Designing a minibinder against a Methylovulum acetyltransferase

A loop tyrosine, with a phenylalanine close by, marks the binding site on this acetyltransferase from Methylovulum psychrotolerans. Such rings offer broad nonpolar surfaces for a binder to cover.

Target sequence: MPGVIIDPRAFLARGGDISIGENSVIRAGAMLLPSGGSITIGARTSLNHYIIINGEGNVHIGNDVMIAAFVSIFAANHHFDRIDITMRQQGTGTKGGITVENDVWIGTHAVILDGVTVGKGSVIGAGAVITKNVPPYSIMVGVPGRCIGNRKN

Starting binder, 77 residues in three helices: SSLEEMMASAEEAHEALMEILRANMEEYGMSEADMEFILSLHDKIHEKMMEEYRKYPGPEAQAGFGQVEAEVLAEVD

A model of the two together, with the target as the first chain:
Amino acid sequence: MPGVIIDPRAFLARGGDISIGENSVIRAGAMLLPSGGSITIGARTSLNHYIIINGEGNVHIGNDVMIAAFVSIFAANHHFDRIDITMRQQGTGTKGGITVENDVWIGTHAVILDGVTVGKGSVIGAGAVITKNVPPYSIMVGVPGRCIGNRKN
Amino acid sequence: SSLEEMMASAEEAHEALMEILRANMEEYGMSEADMEFILSLHDKIHEKMMEEYRKYPGPEAQAGFGQVEAEVLAEVD
């Protein structure tokens, strides 16, 4: 794809499908681990330093997404059992996997868990742990993540 | 307090995250040195963010997290 920049220190693993749209950037230390599934990245999307994506249940990240450093996106079944006990994971009825829709911004050190859809235009605050679907244009913070406002409401 | 509850939840989530990060890196055959380095960065960002929450226990902590990110990344260089 034209305009794609992948730092040579990024790690794009074998064992599944990785697709990266035009003008997207993958920074040093980023780890894309398809783990038998797929990781699909849209156009004009930034994956910053030392993020990790496990694509076992499939991960789709849309266009114009900004993912800050140290973000973890795990589309793998219930690896956060201790978190799931306290924060209930959505997704048992969704086929699993993770979708981050267009125009989303994800702050540093945020964690997105399996089964979650992050709706279009949302902002995930730094350090938030997202265990449930995020409606479009939401501002989410905290552990567990909670909505504190809306960009268009 | 609700801050103490949120920070306890964040600490538990971080411990779980560290276990999963290590397992993923081991599965893909990363060296022990590389794994420990990456884990140390995740620990450092976590600790600095907890310090910001102690200073600013609400959404105001978000204003400091860009600096926290920059400080941790500067240590890599």
């Amino acid at each position: 794809m034209p305009g794609v920049i992948i730092d040579p220190r990024a790690f794009l693993a074998r064992g599944g499908d990785i697709s990266i749209g035009e003008n997207s950037v993958i920074r040093a230390g980023a780890m894309l681990l398809p783990s038998g599934g797929s990781i699909t990245i849209g156009a004009r999307t930034s994956l910053n330093h030392y993020i990790i994506i496990n694509g076992e249940g499939n991960v789709h990240i849309g266009n114009d997404v900004m993912i800050a450093a140290f973000v973890s996106i795990f589309a793998a079944n219930h690896h956060f059992d201790r978190i799931d006990i306290t924060m209930r994971q959505q997704g048992t009825g969704t086929k699993g996997g993770i979708t981050v829709e267009n125009d989303v911004w994800i702050g540093t050190h945020a964690v997105i868990l399996d089964g979650v859809t992050v709706g279009k235009g949302s902002v995930i605050g730094a350090g938030a742990v997202i265990t449930k679907n995020v409606p479009p244009y939401s501002i989410m913070v905290g552990v567990p993540g909670r909505c504190i406002g809306n960009r268009k409401n | 307090s609700s801050l103490e509850e949120m920070m306890a939840s964040a600490e538990e989530a971080h411990e779980a995250l560290m276990e999963i990060l290590r397992a993923n890196m081991e599965e893909y055959g990363m060296s022990e040195a590389d794994m420990e380095f990456i884990l140390s960065l995740h620990d450092k960002i976590h600790e600095k963010m907890m310090e910001e929450y102690r200073k600013y226990p609400g959404p105001e902590a978000q204003a400091g997290f860009g600096q926290v990110e920059a400080e941790v990344l500067a240590e890599v260089d």

All structures and outcomes described here were computed from models of the interface, and none was measured. Each mutant was compared with the parent, the best design up to that point. Substitutions always refer to the binder.

M49F with E69Q weakened predicted binding. In helix 2, the new ring kept the methionine's contacts with target H109 and A126 and reached G127. In helix 3, the glutamine retained a hydrogen bond to the backbone of target A69 and added one to T108. Binder A13 lost target I83, however, and binder L73 lost A69, so local gains may have cost fit elsewhere.

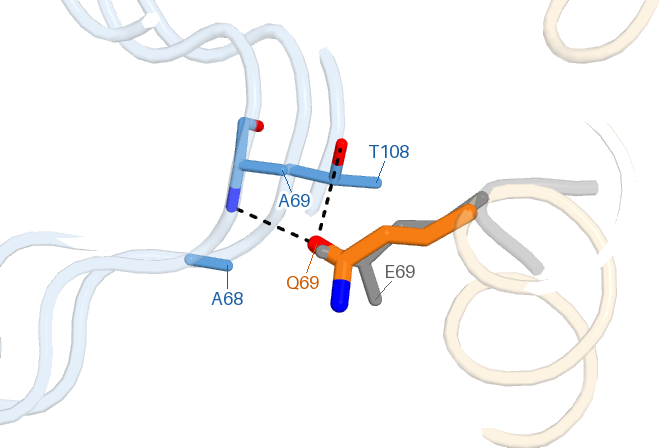
E69Q near target A68, A69 and T108, with the old side chain gray, the new one orange and target residues blue. The close-ups each come from a single predicted structure, whose polar contacts are dashed; some don't hold up in repeat predictions, and the text doesn't count them.

E12K with H42Y was predicted to strengthen binding, and this mutant became the parent. In helix 2, histidine 42 had rested against target F70. Tyrosine kept that contact, lay against target Y50 and hydrogen-bonded to its backbone, which plausibly suits this aromatic patch. Position 12 gave up a marginal contact with target R82, although removing its negative charge may also have mattered.

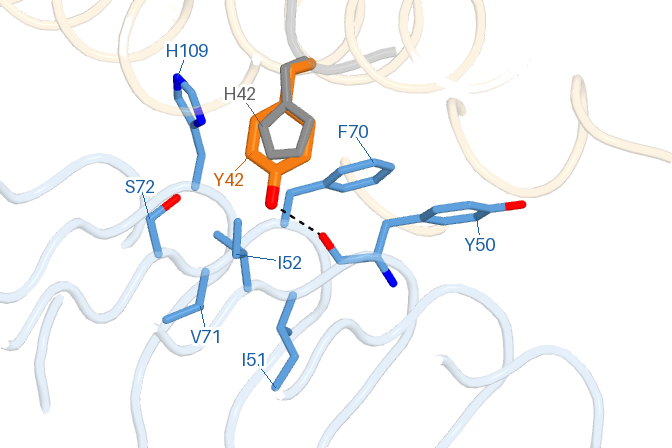
H42Y beside target Y50 and F70.

I45L with H46N left predicted binding about the same. Leucine covered target F70 and H109 as isoleucine had, and asparagine replaced the histidine's packing against H109 with a hydrogen bond. Meanwhile, binder M6 and A10 lost target V143.

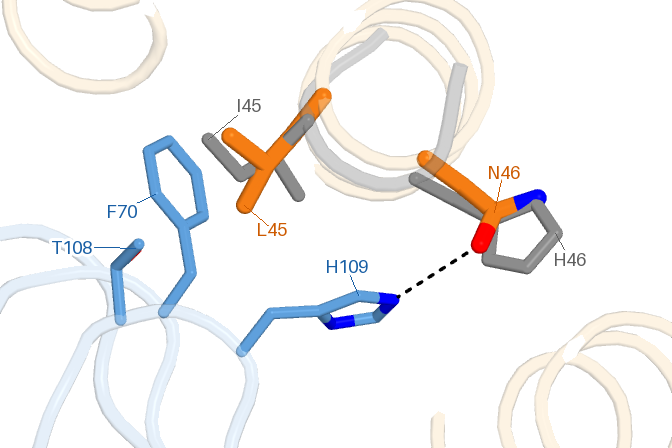
I45L and H46N near target F70, T108 and H109.

With M6F, L41D and P59I, predicted binding was far weaker, and the binder could not be placed reliably. In the parent, M6 had touched target G142 and V143, P59 had touched I148, and L41 had covered Y50 and F70. Burying aspartate against those rings would be costly, but the three effects could not be separated.

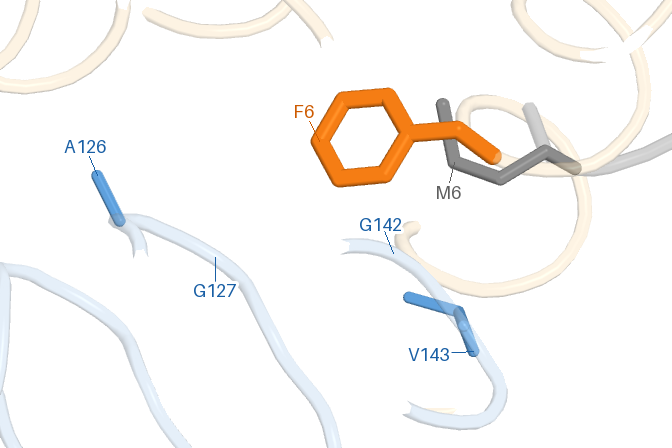
M6F, laid onto the parent's pose, near target G142 and V143.

I20M with Y42F made little difference to predicted binding. In helix 1, methionine kept target F74 and exchanged H79, R82 and I83 for F80. Phenylalanine 42 still covered target Y50 and F70 without the hydrogen bond, suggesting that the ring mattered more than the hydroxyl.

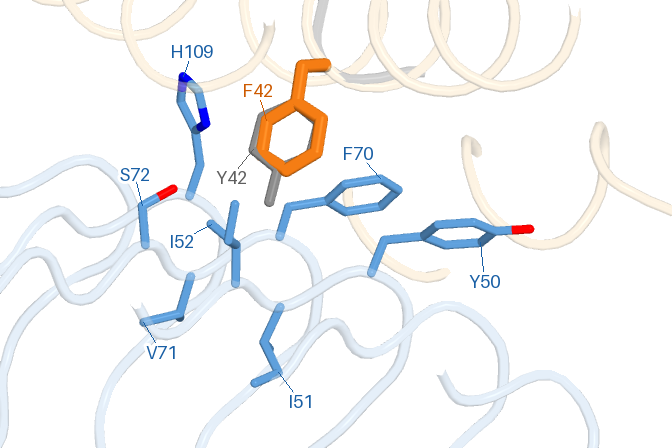
Y42F beside target Y50 and F70.

Y42V, P59S and G66V together were predicted to weaken binding greatly. Valine 42 lost target Y50 and only grazed F70 and H109, probably being too short to replace a ring. Serine 59 scarcely reached target I148. Position 66 had no consistent target contact before or after, although added bulk could have crowded the binder's own helices.

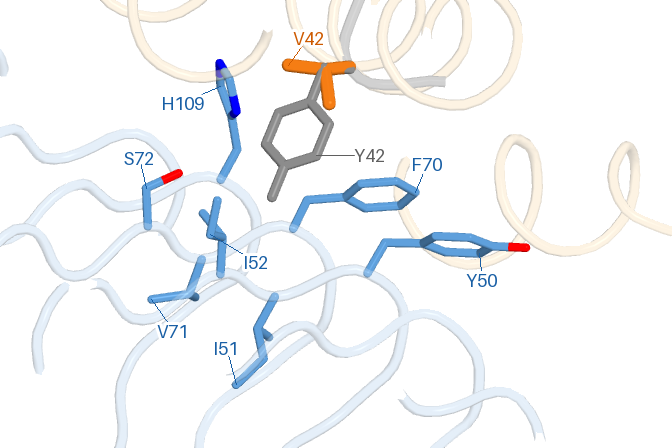
Y42V near target Y50, F70 and H109.

Predicted binding was stronger with M30F, I45L and Y53R, and all three were carried forward. In the loop after helix 1, phenylalanine 30 kept the methionine's contact with target M31 and added F11, extending the nonpolar interface. Leucine 45 again lay against target F70 and H109, while arginine 53 gave up the tyrosine's hydrogen bond to the backbone of target A126. The extra aromatic contact is a plausible, though unisolated, source of the gain.

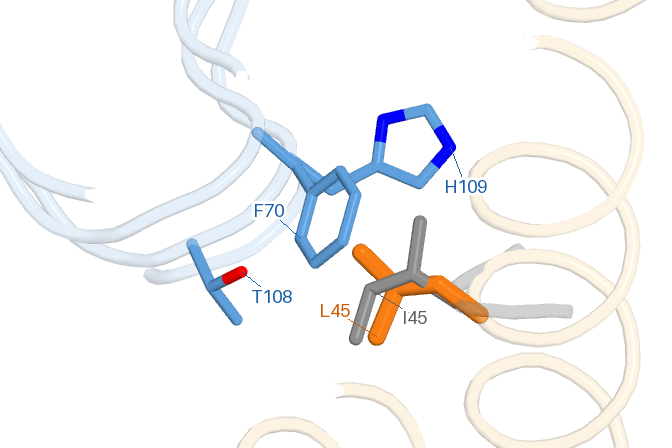
I45L near target F70, T108 and H109.

N24Q, Y42F and H46N left predicted binding essentially unchanged. The longer amide at 24 kept its hydrogen bond to target N54 and added one to H79, but lost L33. Phenylalanine 42 stayed against target F70 without bonding to Y50, and position 46 remained at the fringe of target H109.

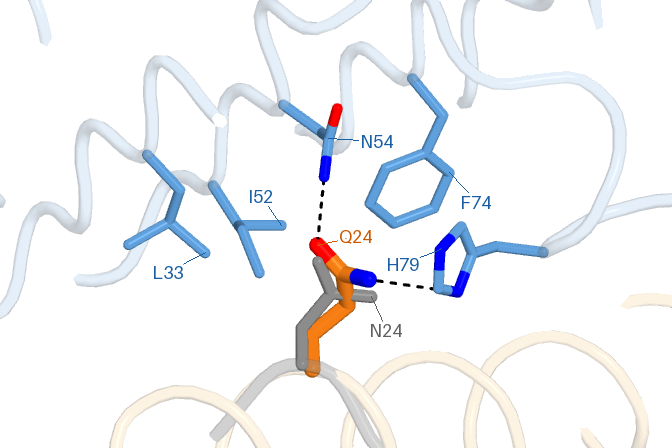
N24Q among target L33, I52, N54 and H79.

For S9A, I20M and Y42F, predicted binding was again comparable to the parent's. Alanine 9 touched target V143 as serine had. Methionine 20 traded target R82 and I83 for N77 and F80, and phenylalanine 42 lay against Y50 and F70. All three were conservative changes that kept their patches covered.

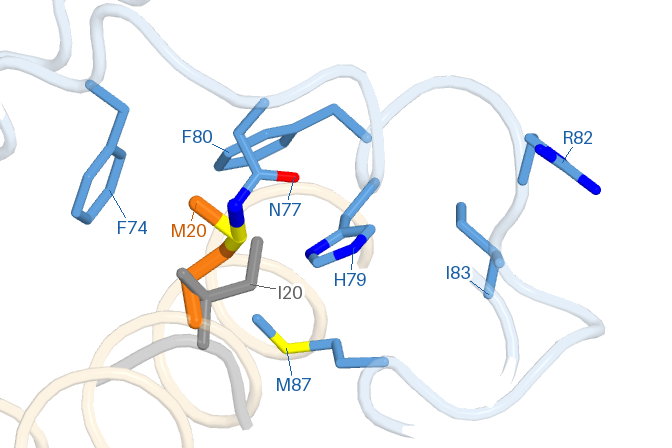
I20M near target F74, N77, H79 and F80.

S9A with H46N had no appreciable effect on predicted binding. Position 9 still met target V143, so the serine hydroxyl appeared dispensable. Asparagine 46 made fuller contact with target H109 than histidine had, without evident benefit.

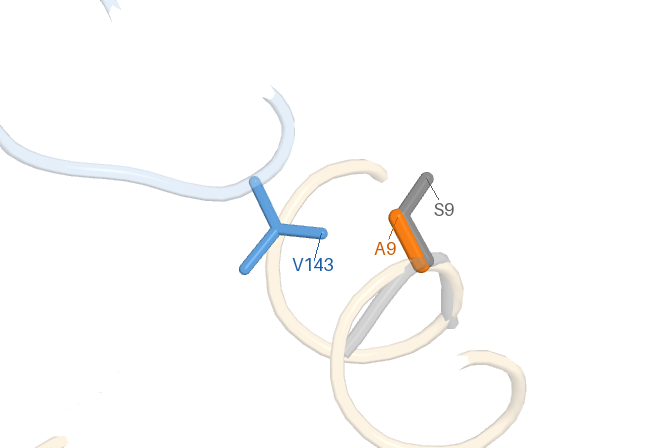
S9A beside target V143.

Pairing S9A with I20M also kept predicted binding level. Alanine 9 stayed on target V143, while methionine 20 and binder A16 both left target R82 and met F80. This looked like an even exchange between neighboring surfaces.

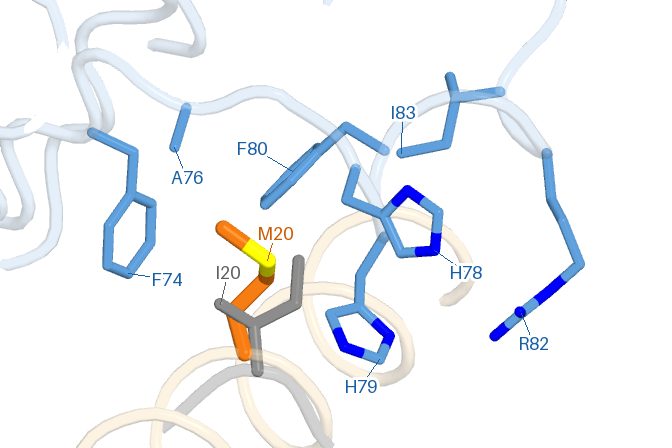
I20M near target F74, H79, F80 and R82.

L17Y with E19D gave weaker predicted binding. In helix 1, tyrosine 17 left target F74, which leucine had touched, for V111 and V129. Aspartate 19, one carbon shorter than glutamate, lost the salt bridge to target R82. Either loss could have contributed.

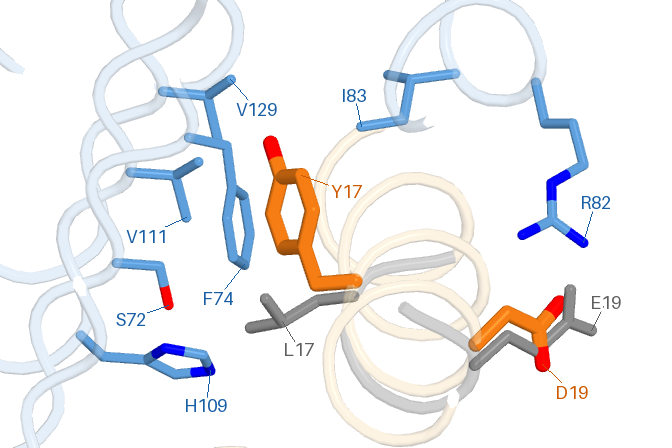
L17Y and E19D near target F74, R82, V111 and V129.

The combination of S9A, I20M and N24Q changed predicted binding little. Glutamine 24 preserved the asparagine's contacts with target L33 and I52 and its hydrogen bond to N54, and also reached F74. Methionine 20 lay against target F74 and F80, and alanine 9 against V143. Either amide seemed to suit position 24.

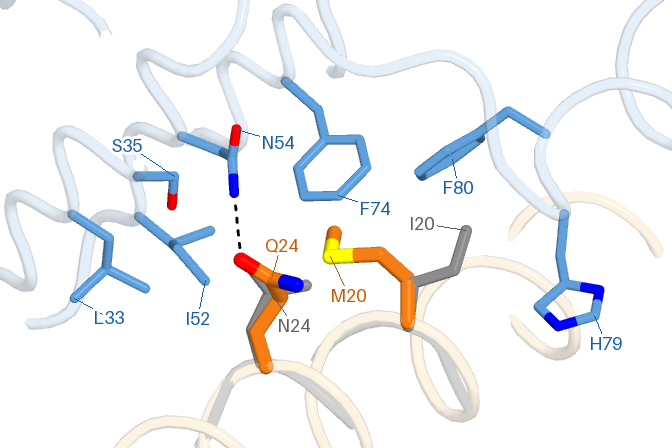
N24Q and I20M near target L33, I52, N54, F74 and F80.

I20M with E52V was predicted to strengthen binding, giving a new parent. Methionine 20 again kept target F74 and H79 and traded R82 and I83 for F80. Because I20M had appeared only in neutral mutants before, E52V may have made the difference. Yet position 52, in helix 2, had no lasting target contact as either residue, so the contacts do not explain the gain.

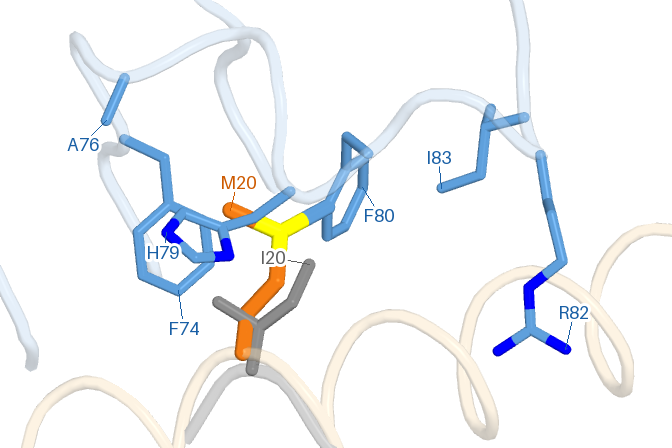
I20M near target F74, H79, F80 and I83.

Predicted binding became much weaker with M20H and Q62E. Histidine 20 kept target F74 and H79 but lost F80, and binder N24 lost L33 and I52. In helix 3, glutamine 62 had hydrogen-bonded to the backbone of target A126, whereas glutamate only brushed that region. An amide can donate a hydrogen bond and a charged carboxylate cannot, which may explain the lost bond.

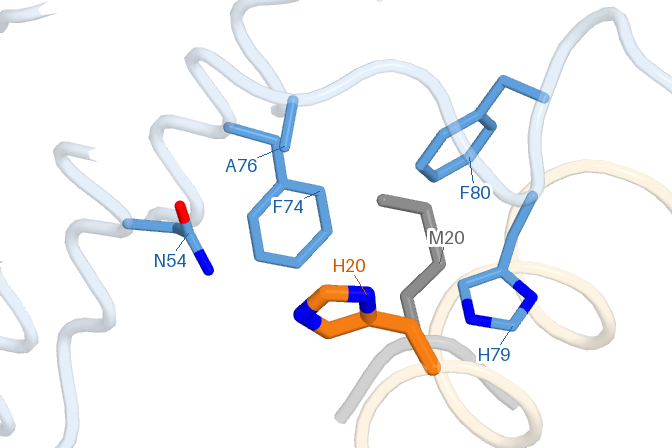
M20H near target F74, H79 and F80.

Y42D with V76D weakened predicted binding sharply and left no trustworthy model of the complex. Both original residues had lain against target Y50, and the tyrosine had also covered F70. Carboxylates there would probably have to shed water with no positive partner to compensate.

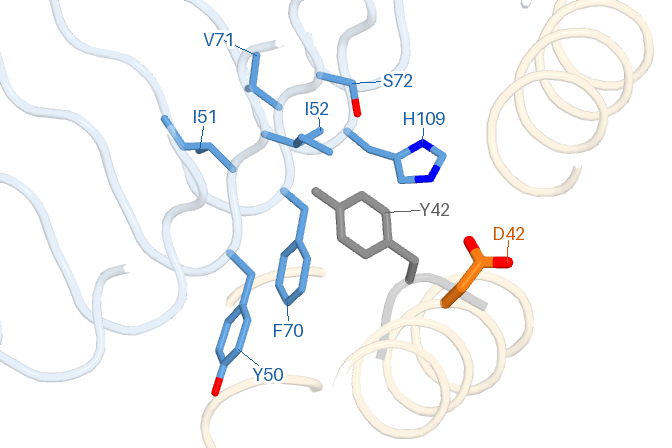
Y42D, laid onto the parent's pose, near target Y50 and F70.

M20D and Y42K together made predicted binding far weaker. Aspartate 20 formed hydrogen bonds to target H79 but lost F80. Lysine 42 preserved the bond to the backbone of target Y50 but no longer covered Y50 or F70, and binder I38 lost Y50 too. Hydrogen bonds apparently could not make up for the missing nonpolar contact.

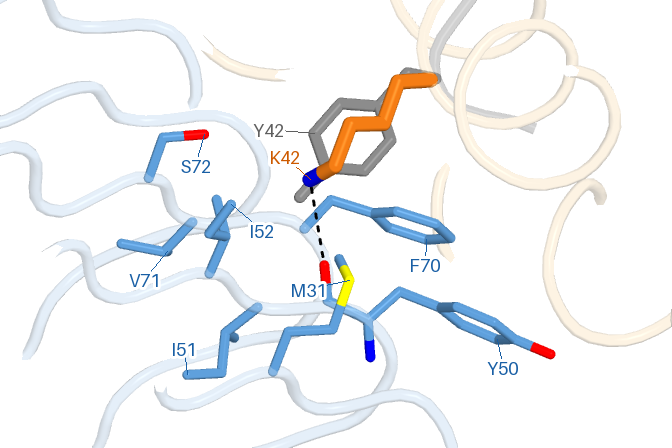
Y42K beside target Y50 and F70.

Y42H, F65I and E69H were predicted to weaken binding. Histidine 42 retained target F70 but lost both the packing and the hydrogen bond at Y50, reversing the earlier change. Isoleucine 65 still touched target A126, while histidine 69 hydrogen-bonded to T108 in place of the A69 backbone. Binder P59 and Q62 also lost contacts, so a loosened helix 3 may have contributed.

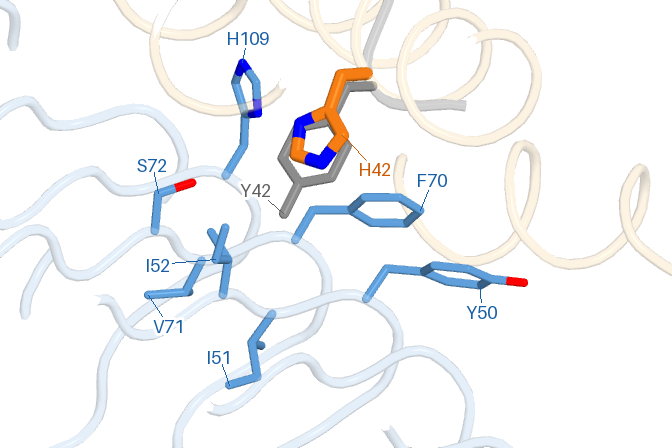
Y42H beside target Y50 and F70.

With L17Y and L73I, predicted binding stayed near the parent's. Tyrosine 17 lost target F80 but this time kept F74 while reaching V111, L113 and V129. Isoleucine 73 held target H49 and A69 but lost F70. This tolerance of L17Y hints that E19D caused the earlier weakening, although the parent and the tyrosine's contacts differed.

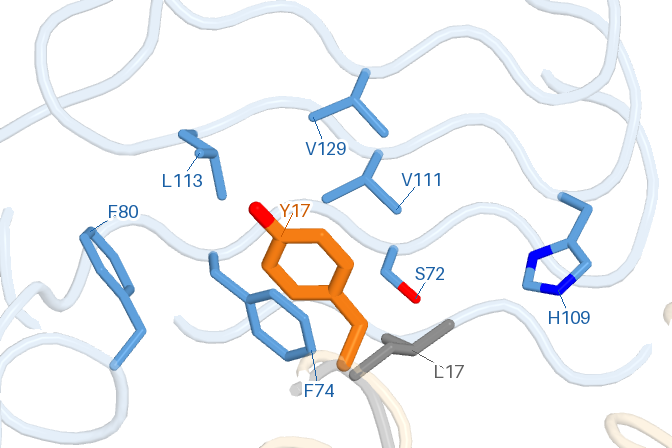
L17Y among target F74, V111, L113 and V129.

The best design overall carried E12K, I20M, M30F, H42Y, I45L, E52V and Y53R. Its interface was modelled with confidence, and its predicted binding was far stronger than that of the starting binder.

Final sequence: SSLEEMMASAEKAHEALMEMLRANMEEYGFSEADMEFILSLYDKLHEKMMEVRRKYPGPEAQAGFGQVEAEVLAEVD

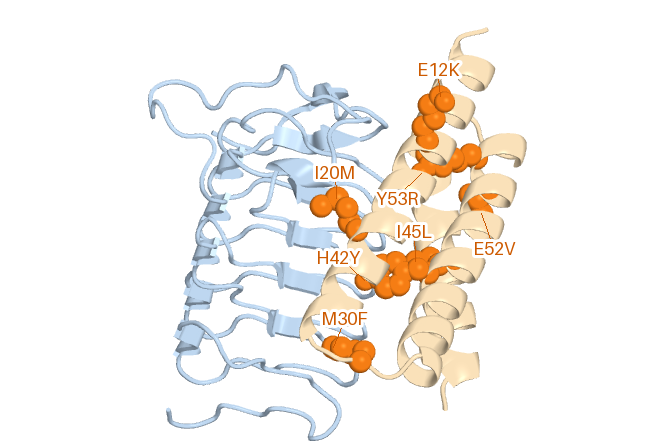
The final complex, with the target pale blue, the binder pale orange and side chains that differ from the start as orange spheres.

The predictions favor a binder that covers target Y50 and F70 with tyrosine or phenylalanine at position 42, surrounded by nonpolar residues at 37, 38, 41, 45, 73 and 76. They also favor nonpolar contact with target F74 and H79 from methionine or isoleucine at 20, and aromatic residues at 28 and 30 against target F11. The polar contacts to preserve are glutamate 19 with target R82, an amide at 24 with N54, glutamine 62 with the A126 backbone and probably glutamate 69 with the A69 backbone. Positions 9 and 46 tolerated conservative changes.

The predictions argue against charge at 20, 41, 42, 62 or 76, histidine at 20, and valine or histidine at 42, although each was tried only alongside other substitutions. Overall, they favor keeping the target's aromatic patches covered over adding hydrogen bonds.